# Nanobody variants against a DUF1330 domain-containing protein

The target was a DUF1330 domain-containing protein from Pseudomonadota: MTAYVIFDVDIRDPKQYQEFISGVKPAVEAAGAKYLARGGAHKVYEGDWEPRRIVLLEFPSVAAWESFYNGATYQGLKSIRDACSSARLVSVEGLG

The starting nanobody was: DVQLVESGGGLVQAGGSLRLSCAASGFTGDALFLYWGRQAPGKGREWVSGILTKSGTTAYASSVKGRFTISRDNAKNTLYLQMNNLKPEDTALYYCARLDSSEGPREYWGQGTQVTVSS

The site was helical and spanned two stretches of the target, E19 to A30 and A72 to I80. It was largely nonpolar, with target E19 and T73 offering hydrogen bonds. All three binder CDRs took part, and framework W47 lay against target A72, G76 and S79.

Positions are numbered sequentially along each chain, not by an antibody scheme. Each mutant was built on, and compared with, the best design so far, called the parent sequence. All structures and effects here are predictions from a model, and real binding may differ.

## F to W at position 33, L to Y at position 52

Both mutations added bulk. F33 in CDR1 had rested on target G76, L77 and I80, and L52 in CDR2 on target E19 and I80. Predicted binding was far weaker, and the binder could not be placed reliably. Two larger rings may have crowded target I80.

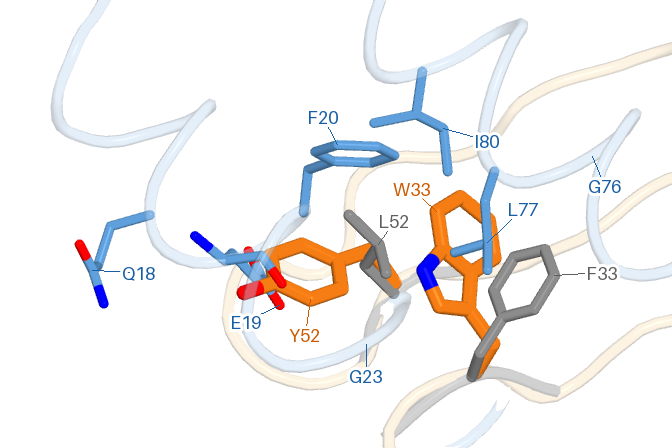
F to W at position 33 and L to Y at position 52, overlaid on the parent pose near target E19, L77 and I80, with old side chains gray, new ones orange and target residues blue. The close-ups each come from a single predicted structure, whose polar contacts are dashed; some don't hold up in repeat predictions, and the text doesn't count them.

## L to K at position 52, L to R at position 99

Positive charges replaced two binder leucines: L52, beside target E19 and I80, and L99 in CDR3, on target P26 and A27. The calculation strongly disfavored the pair and gave no dependable pose. Burying charge against mostly nonpolar surface was probably costly, even with target E19 nearby.

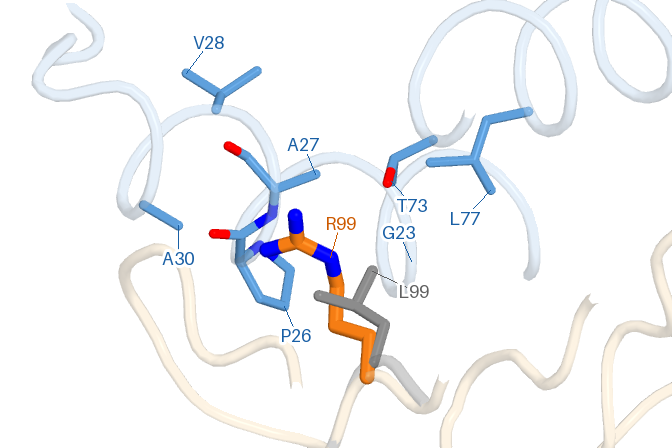
L to R at position 99, overlaid on the parent pose near target P26 and A27.

## L to E at position 99, P to R at position 105

Glutamate replaced the leucine covering target P26 and A27, and arginine replaced binder P105, which had no consistent contact. These mutations were predicted to destabilize the complex severely. No clear arrangement emerged, perhaps because an acid suited that nonpolar patch poorly, though the arginine could also have contributed.

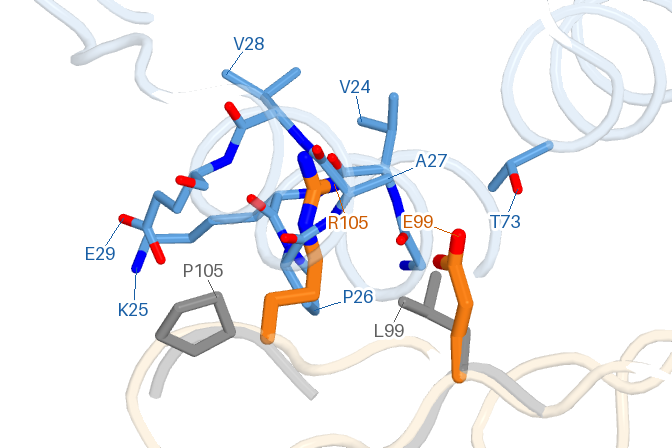
L to E at position 99 and P to R at position 105, overlaid on the parent pose near target P26, A27 and E29.

## K to R at position 54, P to L at position 105

Binder K54, changed here to arginine, had leaned on target E19 and hydrogen-bonded to it through the backbone. P105, changed to leucine, had no regular partner. Predicted binding became much weaker, and the pose was uncertain. The charge was conserved, and the contacts offered no clear explanation.

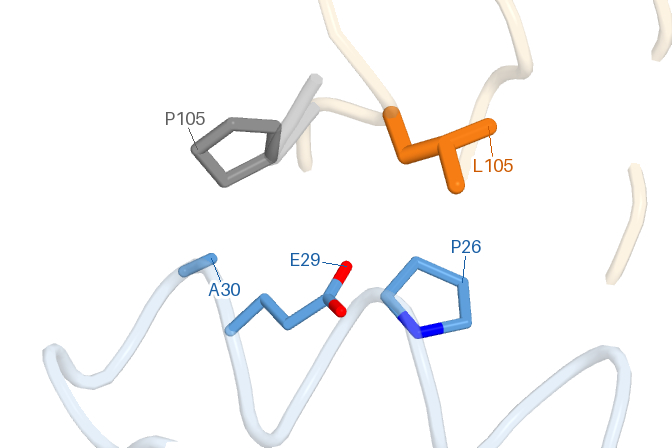
P to L at position 105, beside target P26, E29 and A30.

## L to Y at position 99

A single mutation put tyrosine where binder L99 had met target P26 and A27. It was heavily disfavored by the calculation, which found no convincing placement. A long, rigid ring with a polar tip probably fitted this spot less well than a branched aliphatic chain.

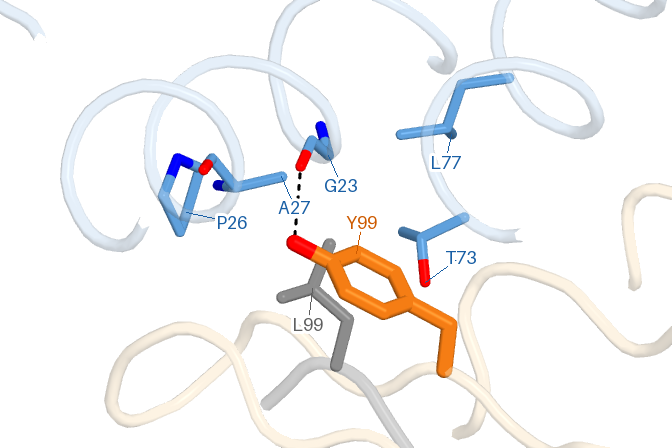
L to Y at position 99, near target P26, A27 and T73.

## F to Y at position 33, L to M at position 34

Binder F33, on target G76, L77 and I80, gained a hydroxyl, while L34, with no sustained target contact, became methionine. Predicted binding was far stronger, and this mutant became the parent sequence.

Y33 kept target L77 and I80 but left G76, M34 made no stable contact, and binder P105 now reached target E29. The hydroxyl may have adjusted how the ring sat, or methionine may have altered the packing behind the loop. Their effects were not separated here.

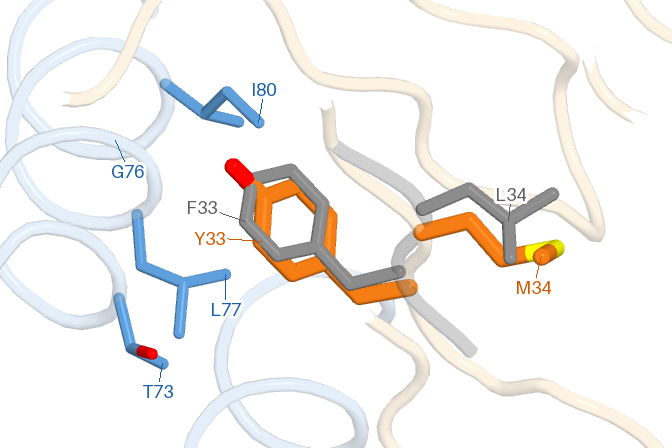
F to Y at position 33 and L to M at position 34, with target G76, L77 and I80.

## Y to L at position 33, K to Q at position 54

Leucine replaced the binder ring lying on target L77 and I80, and glutamine replaced the lysine at target E19. The complex was predicted to be greatly destabilized, with no trustworthy pose. Glutamine could in principle have kept the backbone hydrogen bond, so loss of the ring was a plausible but unproven cause.

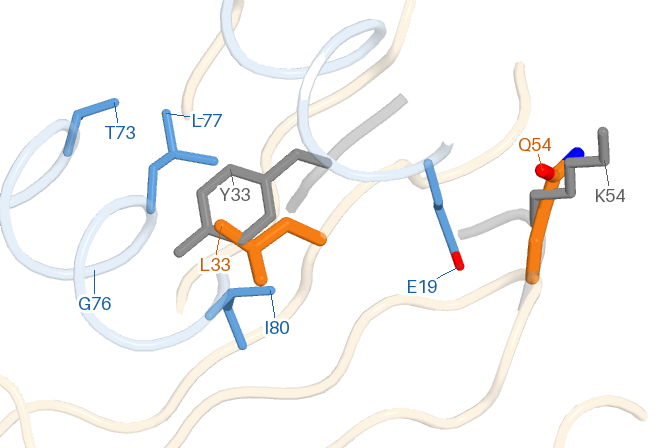
Y to L at position 33 and K to Q at position 54, with target E19, L77 and I80.

## Y to H at position 33, T to P at position 57

Binder Y33, against target L77 and I80, became histidine, and T57 in CDR2, which only grazed target Q16, became proline. The calculation disfavored this mutant by a wide margin and left its orientation unresolved. Histidine may have been too small and polar for the patch, or proline may have distorted CDR2.

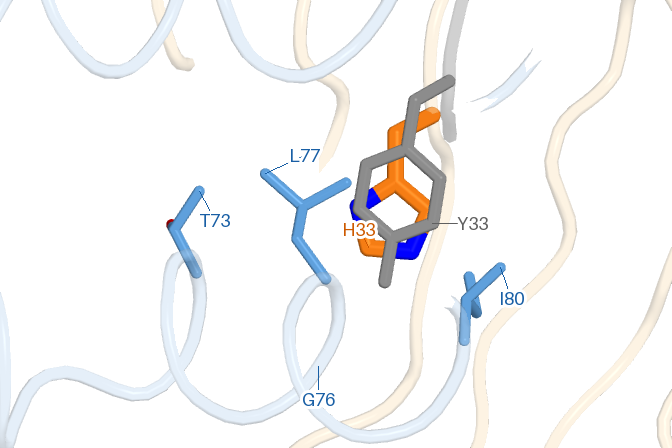
Y to H at position 33, near target T73, L77 and I80.

## L to P at position 32

Proline replaced L32 in CDR1, which had touched target G23 and P26. The mutation was predicted to stabilize the complex and was carried forward.

P32 retained only target P26, and binder Y33 let go of target I80. Around target E19, binder K54 lost both its packing and its backbone hydrogen bond, while S55 gained packing and T57 a hydrogen bond. Proline restricts the backbone, so it may have held CDR1 in a shape that let CDR2 settle differently.

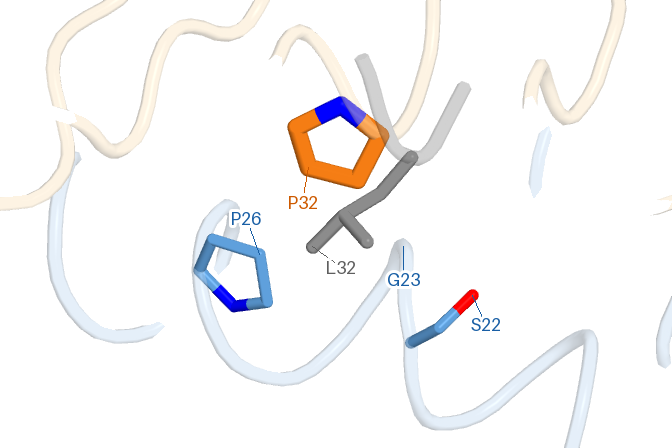
L to P at position 32, beside target S22, G23 and P26.

## P to K at position 32, Y to I at position 33

Binder P32, on target P26, became lysine, and Y33, on target L77, became isoleucine. The result was much weaker predicted binding.

In a shifted pose, K32 met target G23, and I33 only brushed target F20, G23, L77 and I80. Binder Y35 lost its packing against target A72 and T73, although K54 and S55 made backbone hydrogen bonds to target E19. Those bonds apparently could not offset looser CDR1 packing.

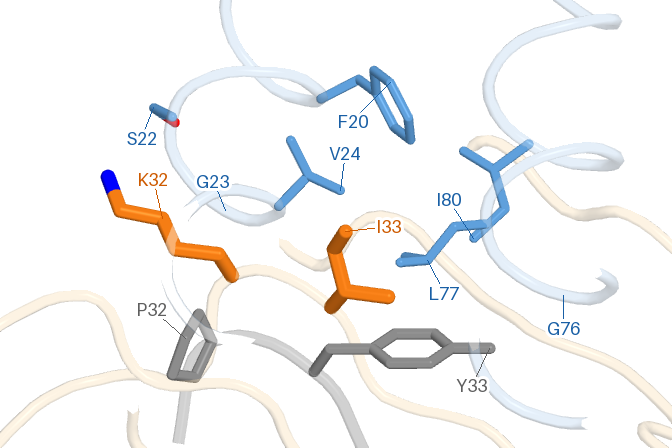
P to K at position 32 and Y to I at position 33, with target F20, G23, L77 and I80.

## Y to N at position 35, S to N at position 55

Two binder residues became asparagine. Y35 had covered target A72 and T73 and hydrogen-bonded to the latter, while S55 had touched and hydrogen-bonded to target E19. This pair was strongly disfavored by the calculation. The binder adopted a different pose, in which N35 still bonded to target T73 but missed A72, and N55 had no lasting contact. Keeping one hydrogen bond seemingly did not make up for the other losses.

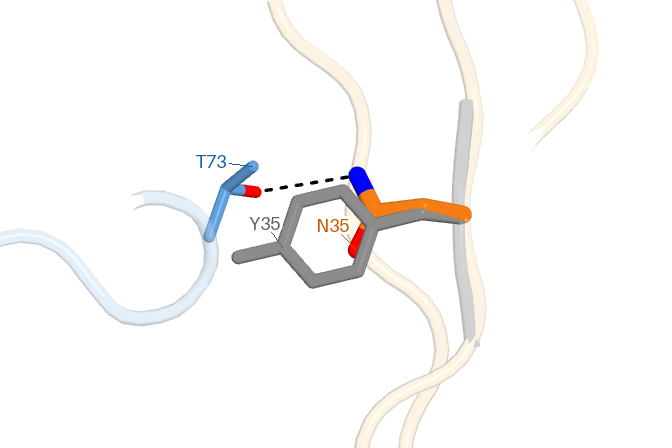
Y to N at position 35 beside target T73, with the parent binder overlaid on the new pose.

## P to A at position 32, S to D at position 55

Alanine replaced the binder proline on target P26, and aspartate replaced the serine bonded to target E19. Predicted binding weakened sharply, leaving no well-defined complex. Repulsion between D55 and target E19 was a likely factor, possibly compounded by a more flexible CDR1.

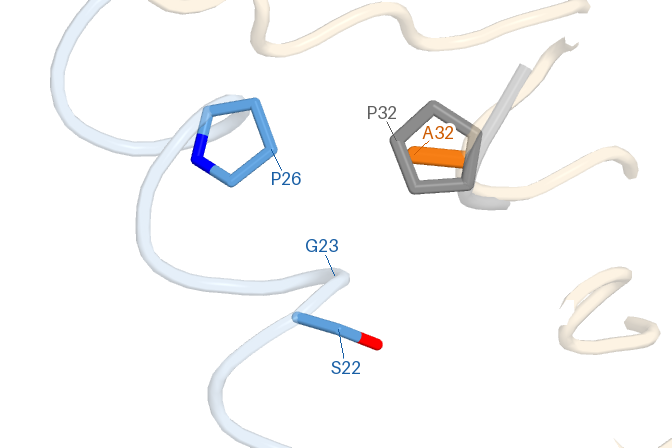
P to A at position 32, overlaid on the parent pose near target G23 and P26.

## S to D at position 102, P to Y at position 105

In CDR3, S102 had no persistent contact and became aspartate. P105, by now lying on target P26, E29 and A30, became tyrosine. Together they were predicted to destabilize the complex greatly. Y105 touched the same residues and D102 still had no regular partner, so the contacts did not explain the loss.

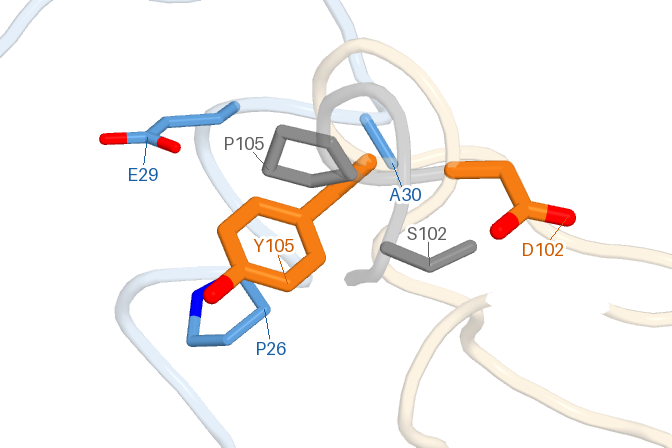
S to D at position 102 and P to Y at position 105, with target P26, E29 and A30.

## L to I at position 99, P to Y at position 105

Tyrosine again replaced the binder proline on target P26, E29 and A30, this time with isoleucine replacing the leucine on target P26 and A27. The calculation favored this mutant, and it became the parent sequence.

Both new side chains kept their predecessors' partners, while binder S55 lost its hydrogen bond to target E19. Isoleucine may have fitted the helix more snugly, but neither mutation was tested alone. Y105 was at least acceptable beside I99, suggesting that the previous loss came from D102 or from pairing Y105 with L99.

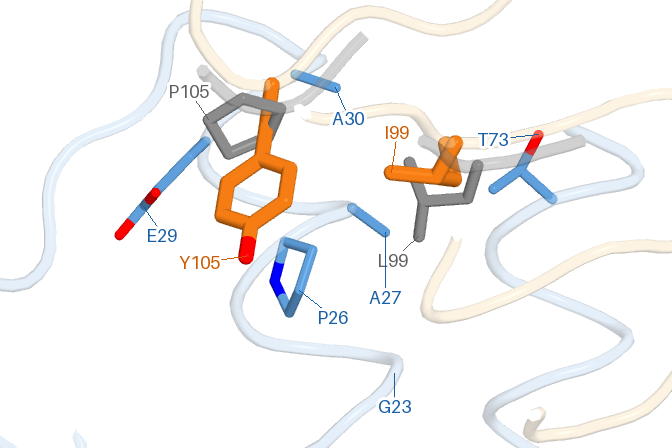
L to I at position 99 and P to Y at position 105, with target P26, A27, E29 and A30.

## S to G at position 55, I to F at position 99

Binder S55, against target E19, was trimmed to glycine, and I99, on target P26 and A27, was enlarged to phenylalanine. Predicted binding was far weaker. G55 scarcely reached target E19, and F99 extended to target A30, while binder Y105 lost target E29 and A30. The new ring may have displaced its neighbor, adding to the loss in CDR2.

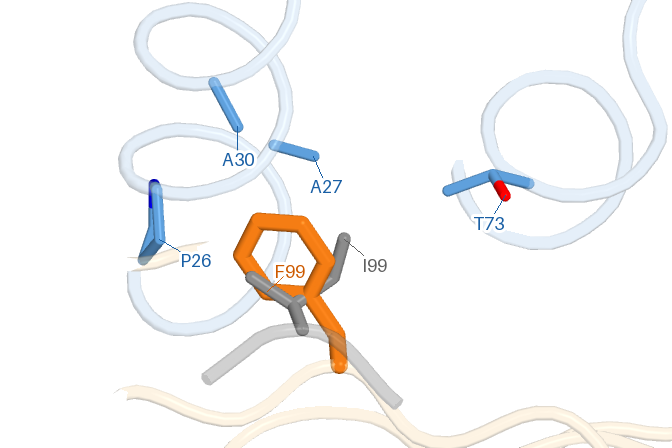
I to F at position 99, near target P26, A27 and A30.

## Y to I at position 33

Binder Y33, which now rested on target T73 and L77, was changed alone to isoleucine. This was predicted to destabilize the complex severely, and no reliable pose remained. Hydrophobicity alone appeared insufficient here, probably because a short, branched chain lacked the reach and flat face of tyrosine.

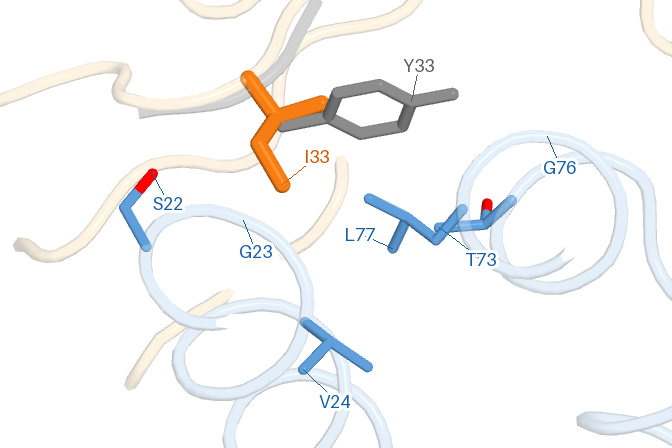
Y to I at position 33, overlaid on the parent pose near target G23, T73 and L77.

## Y to F at position 33, T to S at position 57

Binder Y33, on target T73 and L77, lost its hydroxyl, and T57, hydrogen-bonded to target E19, lost its methyl. The calculation strongly disfavored the mutant and could not settle on a pose. This was consistent with a role for the tyrosine hydroxyl, although no hydrogen bond to the target had been seen for it. The threonine methyl may also have helped orient its own side chain.

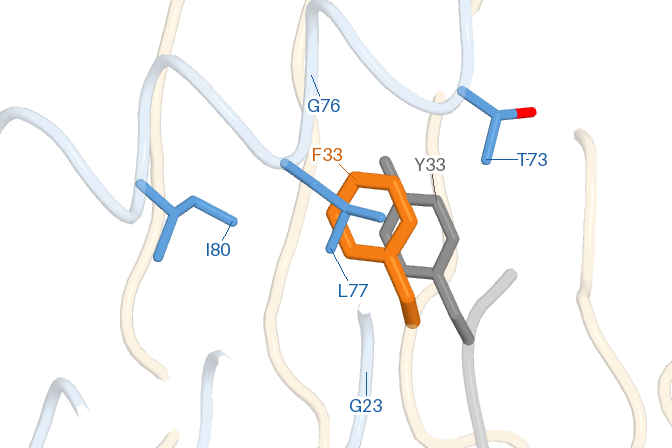
Y to F at position 33, near target T73, L77 and I80.

## The best design and what the target favored

The best design carried L to P at position 32, F to Y at position 33, L to M at position 34, L to I at position 99 and P to Y at position 105. Its predicted binding was far stronger than that of the start, and its interface was modelled with confidence.

Its sequence was: DVQLVESGGGLVQAGGSLRLSCAASGFTGDAPYMYWGRQAPGKGREWVSGILTKSGTTAYASSVKGRFTISRDNAKNTLYLQMNNLKPEDTALYYCARIDSSEGYREYWGQGTQVTVSS

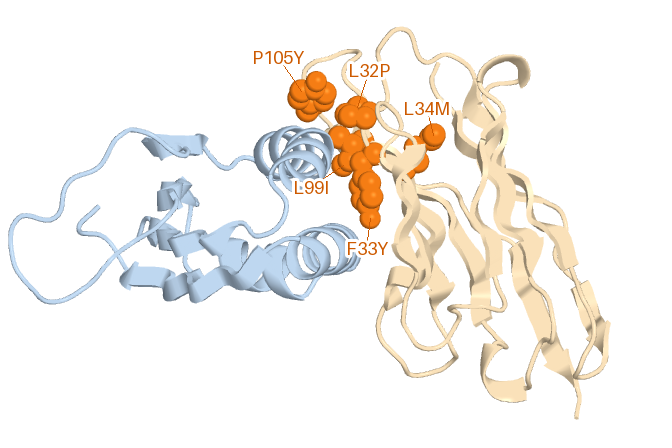
The final complex, with the target pale blue, the binder pale orange and side chains that differ from the start as orange spheres.

The predictions favored aromatic and aliphatic cover of target A72 to I80, supplied by binder Y33, Y35, W47, L52 and A59, with Y35 and E107 hydrogen-bonding to target T73. Every mutant that gave up Y33 fared much worse, though only isoleucine was tested alone. Around target P26, they favored proline at binder position 32 and a branched aliphatic residue at 99, best as I99 together with Y105. At target E19, the preferred design used small, neutral hydroxyl residues, binder S55 and T57.

The calculation disfavored tyrosine at position 99 and isoleucine at position 33. On the less direct evidence of paired mutations, it also argued against charge or phenylalanine at 99, bulk or charge at 52, loss of the ring at 35, and an acid at 55 or 102.